A protein surface that mixes methionines with lysines and arginines poses an awkward chemical problem. A binder has to cover flexible, greasy side chains while leaving their charged neighbors either paired or free to reach water. That was the situation on a largely helical site of a DUF4890 domain-containing protein from Solitalea.

The target sequence was: MKKLIMAVAALLITVAAYSQERTPRGAEERASMQTQKMTKSLSLTDDQQKKVQDINLMYAKKVDELREANAGDREAMFNGLKKIDGEKDAALKVVLSEKQMADYETLKKERMDKMKDQMKERKGYKNTPNKKDTV

The starting design, a 74-residue minibinder with three helices, was: SDMEEAEEYFRKPFDRAMDILEAAARNGGELSPEERELVRDLLALFDGEDPEDGDNAVLQEGYFALRDAYSRLQ

Computed backbone of the complex, before any changes:
Amino acid sequence: MKKLIMAVAALLITVAAYSQERTPRGAEERASMQTQKMTKSLSLTDDQQKKVQDINLMYAKKVDELREANAGDREAMFNGLKKIDGEKDAALKVVLSEKQMADYETLKKERMDKMKDQMKERKGYKNTPNKKDTV
Amino acid sequence: SDMEEAEEYFRKPFDRAMDILEAAARNGGELSPEERELVRDLLALFDGEDPEDGDNAVLQEGYFALRDAYSRLQ
């Protein structure tokens, strides 16, 4: 009885959390998560980690501002994101060693290649028309 | 660059999925089984990844827009 009640309660809590609005992490949490990942993958020093955190936070906030300013304009949003990314990479180059920056770019390329391969395995996704775009 | 590559390979599929979801939202919220599978398969590209700590803002924004639009229909 008690074990079943606890299992049902755990299931209900899980369903409620899954059903709630997908609450995006704030800029601070997103920056912290990315900095932790970069610290591990690039072996950042403590000083580099602090500087990278500041950079990641600044640009996470810029992404949030861009999204707020361009709600409903996917073209403007993507163009602004490319600009922000270029500025962020330039800032990171000042903090990271040449090897760390090269490793960072390699890791990003590897993730992109994995996602491209997954897209290719799901036939029809590249240019699958919706009902309105049939030509 | 990796941003240009993301735009080239993923932007069109994401835009089309968003058009499907926006049309469904205007027309009573229903997706065909094929439309639902398309959306789920695009979201599944991020299985095993946390897009919020990713290093490609174009992919991250495409994912969040798609996820949010899909969740509003569920």

Nothing here was measured: the structures were predicted, and every reported effect came from a computed assessment of the modelled interface. Each candidate added two mutations to the running best, initially the starting design, and was compared with it.

The first candidate combined D41S and L59Q. Binder Asp41, in helix 2, had rested against target Arg122, and Leu59, in helix 3, against target Met112 and Met115. Predicted affinity was lower. The binder shifted, and although Ser41 hydrogen-bonded to Arg122, Gln59 kept only Met115. A polar amide probably suited the methionines less well than leucine, though the serine could have contributed.

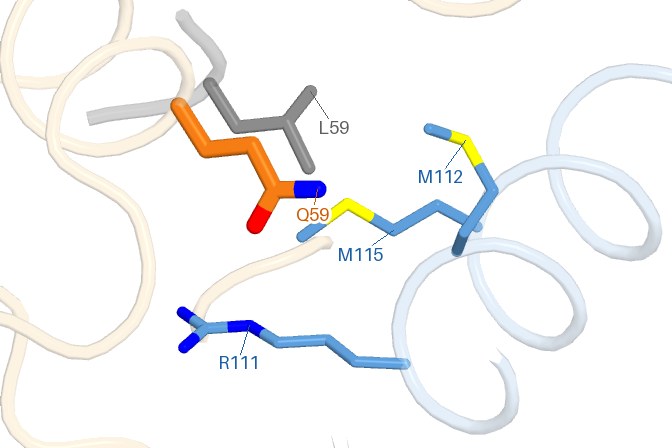
L59Q is shown near target Arg111, Met112 and Met115, with the old side chain gray, the new one orange and the target's residues blue. These views use one predicted model apiece and draw its polar contacts as dashes; a bond that most other predictions lack is treated as absent in the text.

E5Y and E52L each removed an acid. Glu5 of binder helix 1 had formed salt bridges with target Lys109 and Lys116 and touched Met112, while the loop residue Glu52 had paired with target Arg25 and touched Arg30. Predicted affinity stayed about the same. Tyr5 lay against Met112 and hydrogen-bonded to target Asp113 and Lys116, and Leu52 still touched Arg25. These contacts may have offset the lost charge pairs.

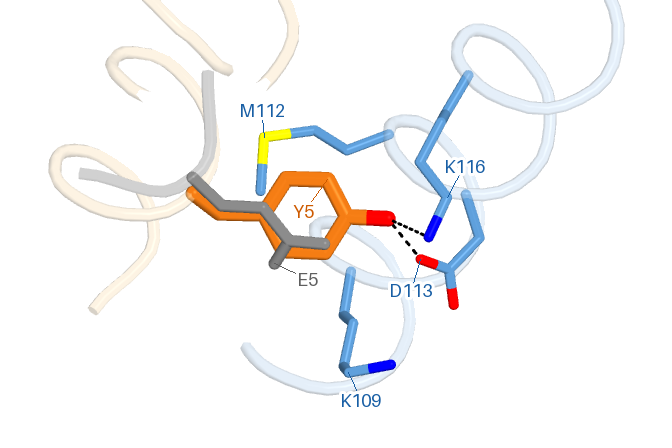
E5Y is shown with target Lys109, Met112, Asp113 and Lys116.

Next came M18H and F46W. Binder Met18, in helix 1, had leaned on target Arg74, and Phe46, in helix 2, on target Met115. The result was far lower predicted affinity. In an altered pose, both new residues only grazed those partners, and binder Glu22 lost its salt bridge to Arg74. The bulkier indole or the more polar imidazole may have upset a close fit.

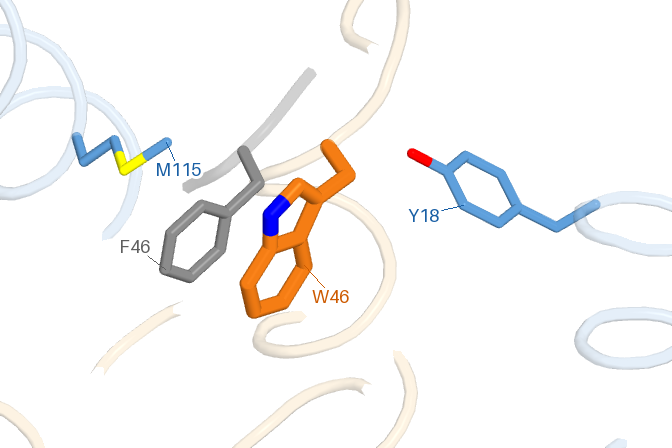
F46W is shown with target Tyr18 and Met115.

V58A and R67E both lay in helix 3, where binder Val58 had contacted target Phe78 and Leu81 and binder Arg67 had just brushed target Arg22. Little changed in predicted affinity. Ala58 still reached both hydrophobic partners, suggesting that a methyl group sufficed, and Glu67 made no lasting contact.

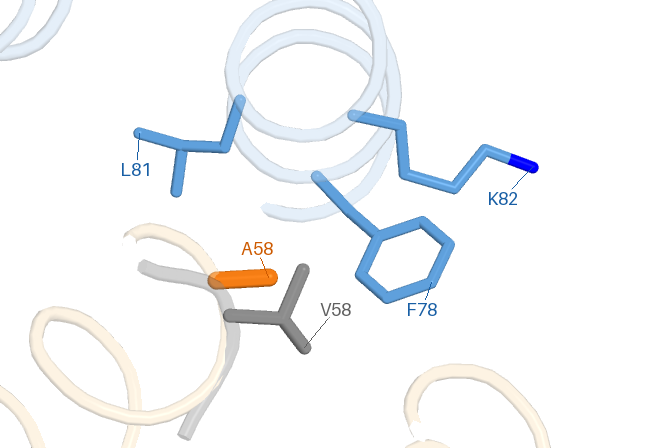
V58A is shown beside target Phe78, Leu81 and Lys82.

D19E and L42I were chemically conservative. Binder Asp19, in helix 1, had been salt-bridged to target Arg74, while Leu42, in helix 2, had scarcely reached target Met119. This candidate had lower predicted affinity. The binder moved, and neither new residue held on to the target. An extra methylene may have misplaced the carboxylate, or isoleucine's branch near the backbone may have disturbed the helix packing.

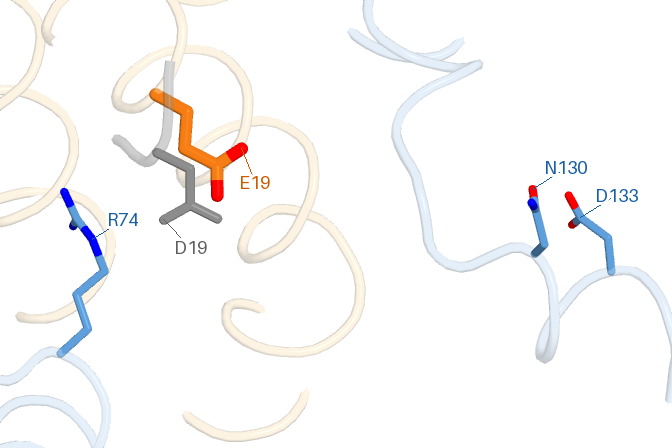
D19E is shown with target Arg74, Asn130 and Asp133.

K12R, in helix 1, and E35L, in helix 2, replaced binder residues that had no consistent contact with the target. Predicted affinity came out lower. The replacements made no such contact either, so the interface offered no explanation.

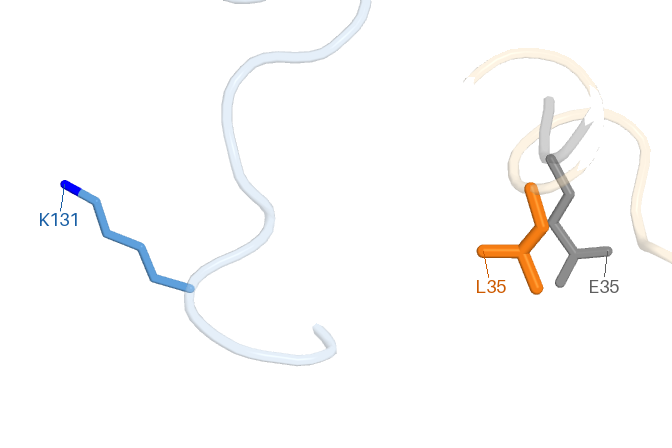
E35L is shown with target Lys131.

E37D and E52D shortened two binder acids: Glu37 in helix 2, which lacked a regular partner, and Glu52, which had engaged target Arg25 and Arg30. Predicted affinity held roughly level. Asp37 remained unengaged, and Asp52 kept the Arg25 salt bridge. Since leucine had also been tolerated, position 52 seemed undemanding.

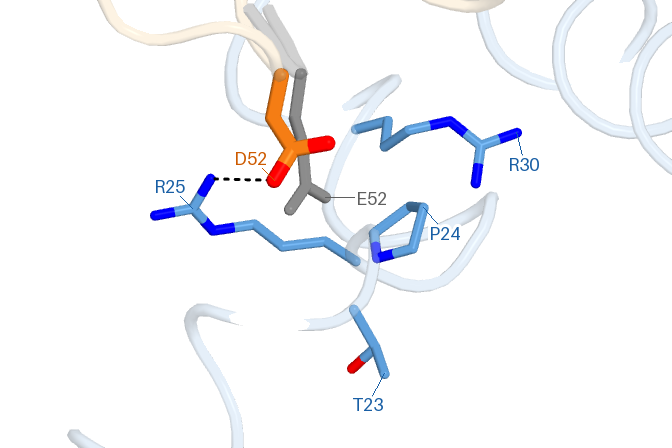
E52D is shown with target Thr23, Pro24, Arg25 and Arg30.

Y9K and R26K placed lysines in helix 1. Binder Tyr9 had lain against target Lys116, whereas Arg26 had no steady partner. The pair left predicted affinity essentially unchanged. The pose shifted, with Lys9 only skimming Lys116 and Lys26 still free, so the tyrosine's contact appeared dispensable.

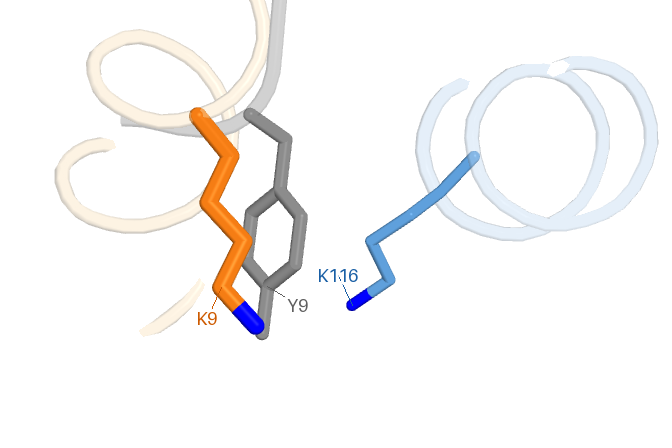
Y9K is shown next to target Lys116.

In E7D with L45F, the outgoing binder residues were Glu7 of helix 1, paired with target Lys82, and Leu45 of helix 2, set against target Gln118 and Met119. Predicted affinity was similar to that of the running best. Asp7 preserved the salt bridge, and Phe45 extended its reach to target Met115 and Arg122. Binder Phe10 and Leu59 both lost Met112, however, which may have cancelled the benefit of the larger ring.

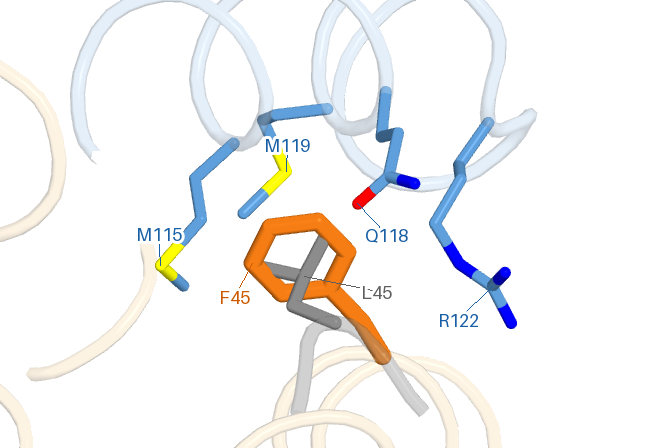
L45F is shown among target Met115, Gln118, Met119 and Arg122.

E49A removed a salt bridge from binder helix 2 to target Arg111, and R67L replaced the binder arginine that had brushed target Arg22. No clear difference in predicted affinity followed. Ala49 touched target Met115 and made a backbone hydrogen bond with Arg111, while Leu67 had no stable partner. The charge at position 49 thus seemed replaceable.

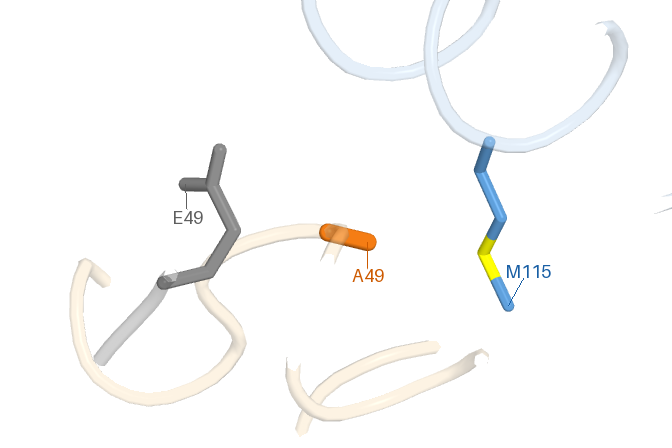
E49A is shown near target Met115, with the old binder laid onto the new pose.

R26V and D41V substituted valines for the binder's unengaged Arg26 and for Asp41, the neighbor of target Arg122. Predicted affinity hardly moved. Val26 stayed unengaged, and Val41 touched target Met119 as well as Arg122, though binder Leu59 lost Met115. Apparently position 41 did not need an acid, which pointed tentatively to L59Q as the cause of the first candidate's decline.

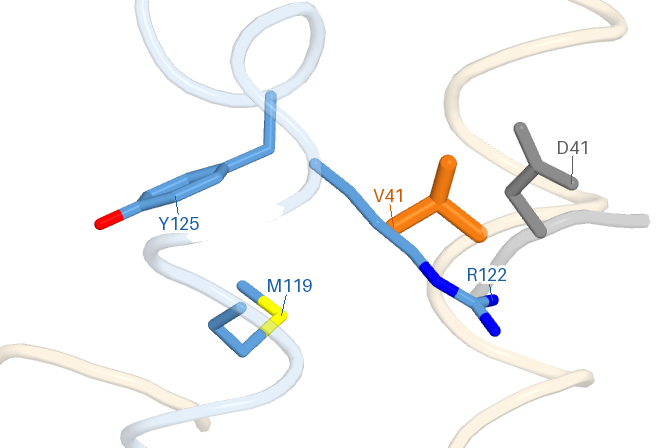
D41V is shown with target Met119, Arg122 and Tyr125.

Another candidate paired P51V with V58A. Binder Pro51, in the loop between helices 2 and 3, had made no steady contact, and Val58 had touched target Phe78 and Leu81. Predicted affinity was higher, and this became the running best, with both mutations carried forward. Val51 now met target Met115, while Ala58 kept only Phe78. Binder Glu49 also moved from target Arg111 to Lys114 and Met115. Because V58A had made little difference alongside R67E, P51V was the likelier source, perhaps by adding nonpolar cover over Met115 or by freeing the loop from proline's constraint.

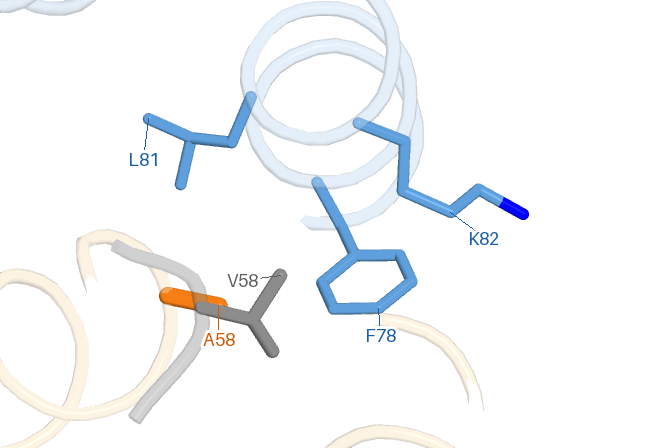
V58A is shown with target Phe78, Leu81 and Lys82.

On that new background came Y9D and E61D. Binder Tyr9 had touched target Lys116. Glu61, in helix 3, had lain along target Val63, Met77 and Leu81 while pairing with target Arg67. Predicted affinity ended up lower. Asp9 formed a salt bridge with Lys116, but Asp61 switched to target Arg74 and Phe78, and in the shifted pose binder Val51 left Met115. Aspartate was plausibly too short to do glutamate's double job of packing and pairing, although Y9D could not be excluded as a cause.

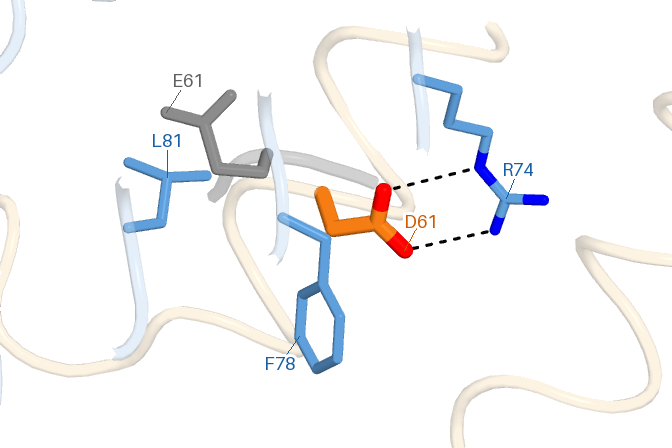
E61D is shown with target Arg74, Phe78 and Leu81, with the old binder laid onto the new pose.

D15E lengthened a binder acid in helix 1 that had paired with target Arg74, and L42R replaced the leucine at the fringe of target Met119. Predicted affinity was much lower. The complex could not be modelled with confidence, so no new contacts could be read. Both candidates that altered Leu42 had fared worse, hinting at a structural role, but each had also lengthened an aspartate facing Arg74.

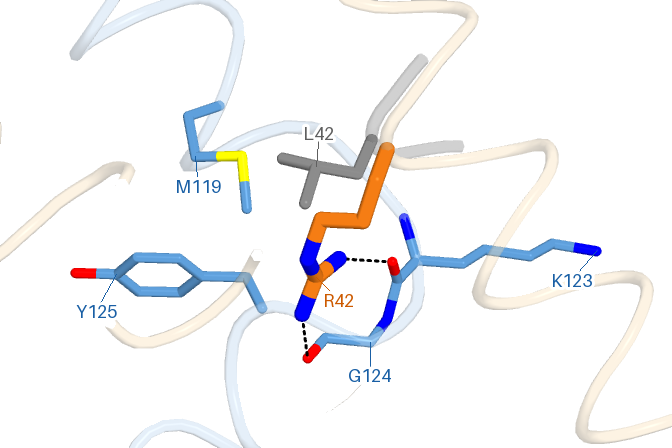
L42R is shown with target Met119, Lys123, Gly124 and Tyr125.

M18D and F46I revisited the binder residues that lay against target Arg74 and Met115, respectively. Predicted affinity dropped to a far lower level. The binder changed position, Asp18 hardly reached Arg74, and Ile46 had no steady contact. Binder Phe14 and Asp19 also lost Arg74, and Val51 lost Met115. As with histidine and tryptophan earlier, the original shapes seemed hard to replace, but the two positions had never been varied separately.

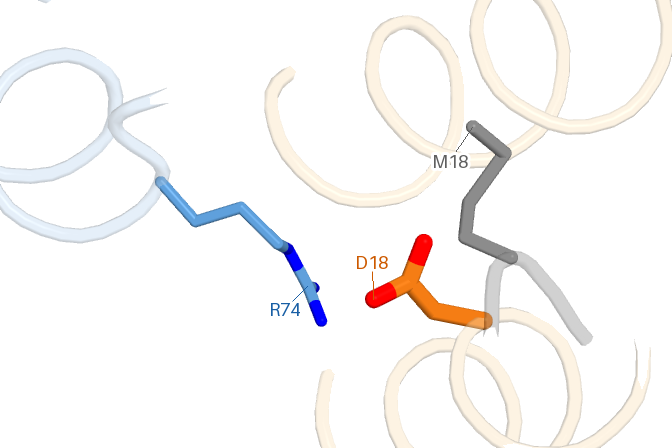
M18D is shown near target Arg74.

A6I enlarged binder Ala6 in helix 1, which had only just reached target Met112. E49N neutralized Glu49, which by then paired with target Lys114, touched Met115 and made a backbone hydrogen bond with Arg111. This combination gave higher predicted affinity and became the running best. Ile6 bridged target Phe78 and Met112, and Asn49 stayed on Met115 while hydrogen-bonding to target Gln118. Better hydrophobic filling and a well-placed amide were both plausible reasons, and neither was tested alone.

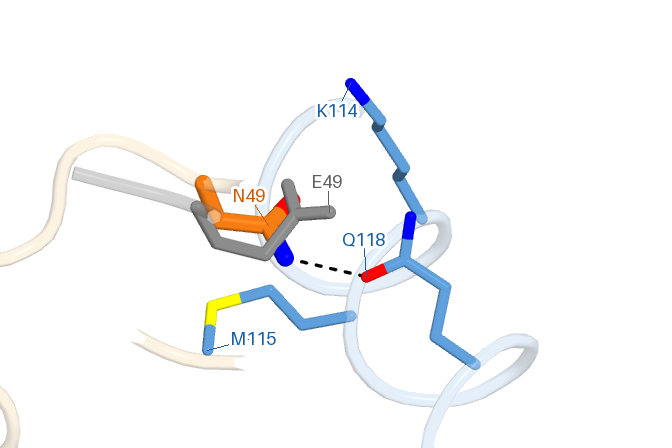
E49N is shown with target Lys114, Met115 and Gln118.

The best design overall carried A6I, E49N, P51V and V58A. Its interface was modelled with confidence, and its predicted affinity was far higher than that of the starting design.

Its sequence was: SDMEEIEEYFRKPFDRAMDILEAAARNGGELSPEERELVRDLLALFDGNDVEDGDNAALQEGYFALRDAYSRLQ

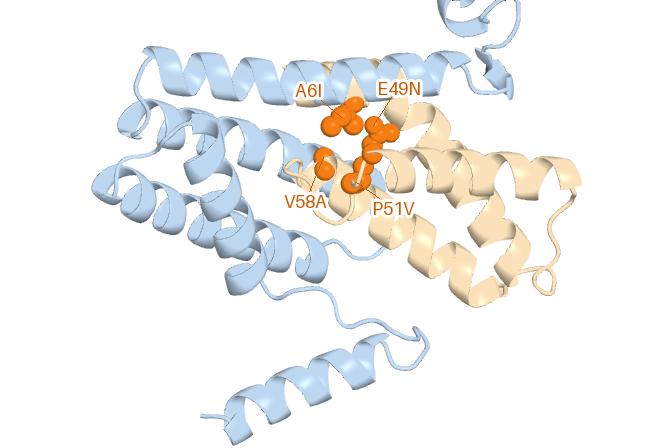
The whole final complex is shown with the target pale blue, the binder pale orange and the side chains that differ from the start as orange spheres.

Taken together, the predictions favored nonpolar cover for the target's hydrophobic residues. Binder Ile6 spanned target Phe78 and Met112, binder Phe10, Phe46, Val51 and Leu59 gathered around Met115, and Phe10 and Leu45 met Met119. Alanine was enough at binder position 58, and a neutral amide suited position 49. Among the charged contacts, the favored arrangement kept binder Asp15, Asp19 and Glu22 on target Arg74 with Met18 alongside, and retained the full length of binder Glu61 for target Arg67 and the nonpolar surface nearby. Binder positions 5, 26, 52 and 67 appeared permissive.

With the caution that mutations always came in pairs, the predictions argued against replacing binder Met18, Leu42 or Phe46, making position 59 polar, or changing the length of the acids at 15, 19 and 61. Despite the target's many positive charges, they favored a close fit around its methionines and Phe78, with acids placed where their reach matched a partner.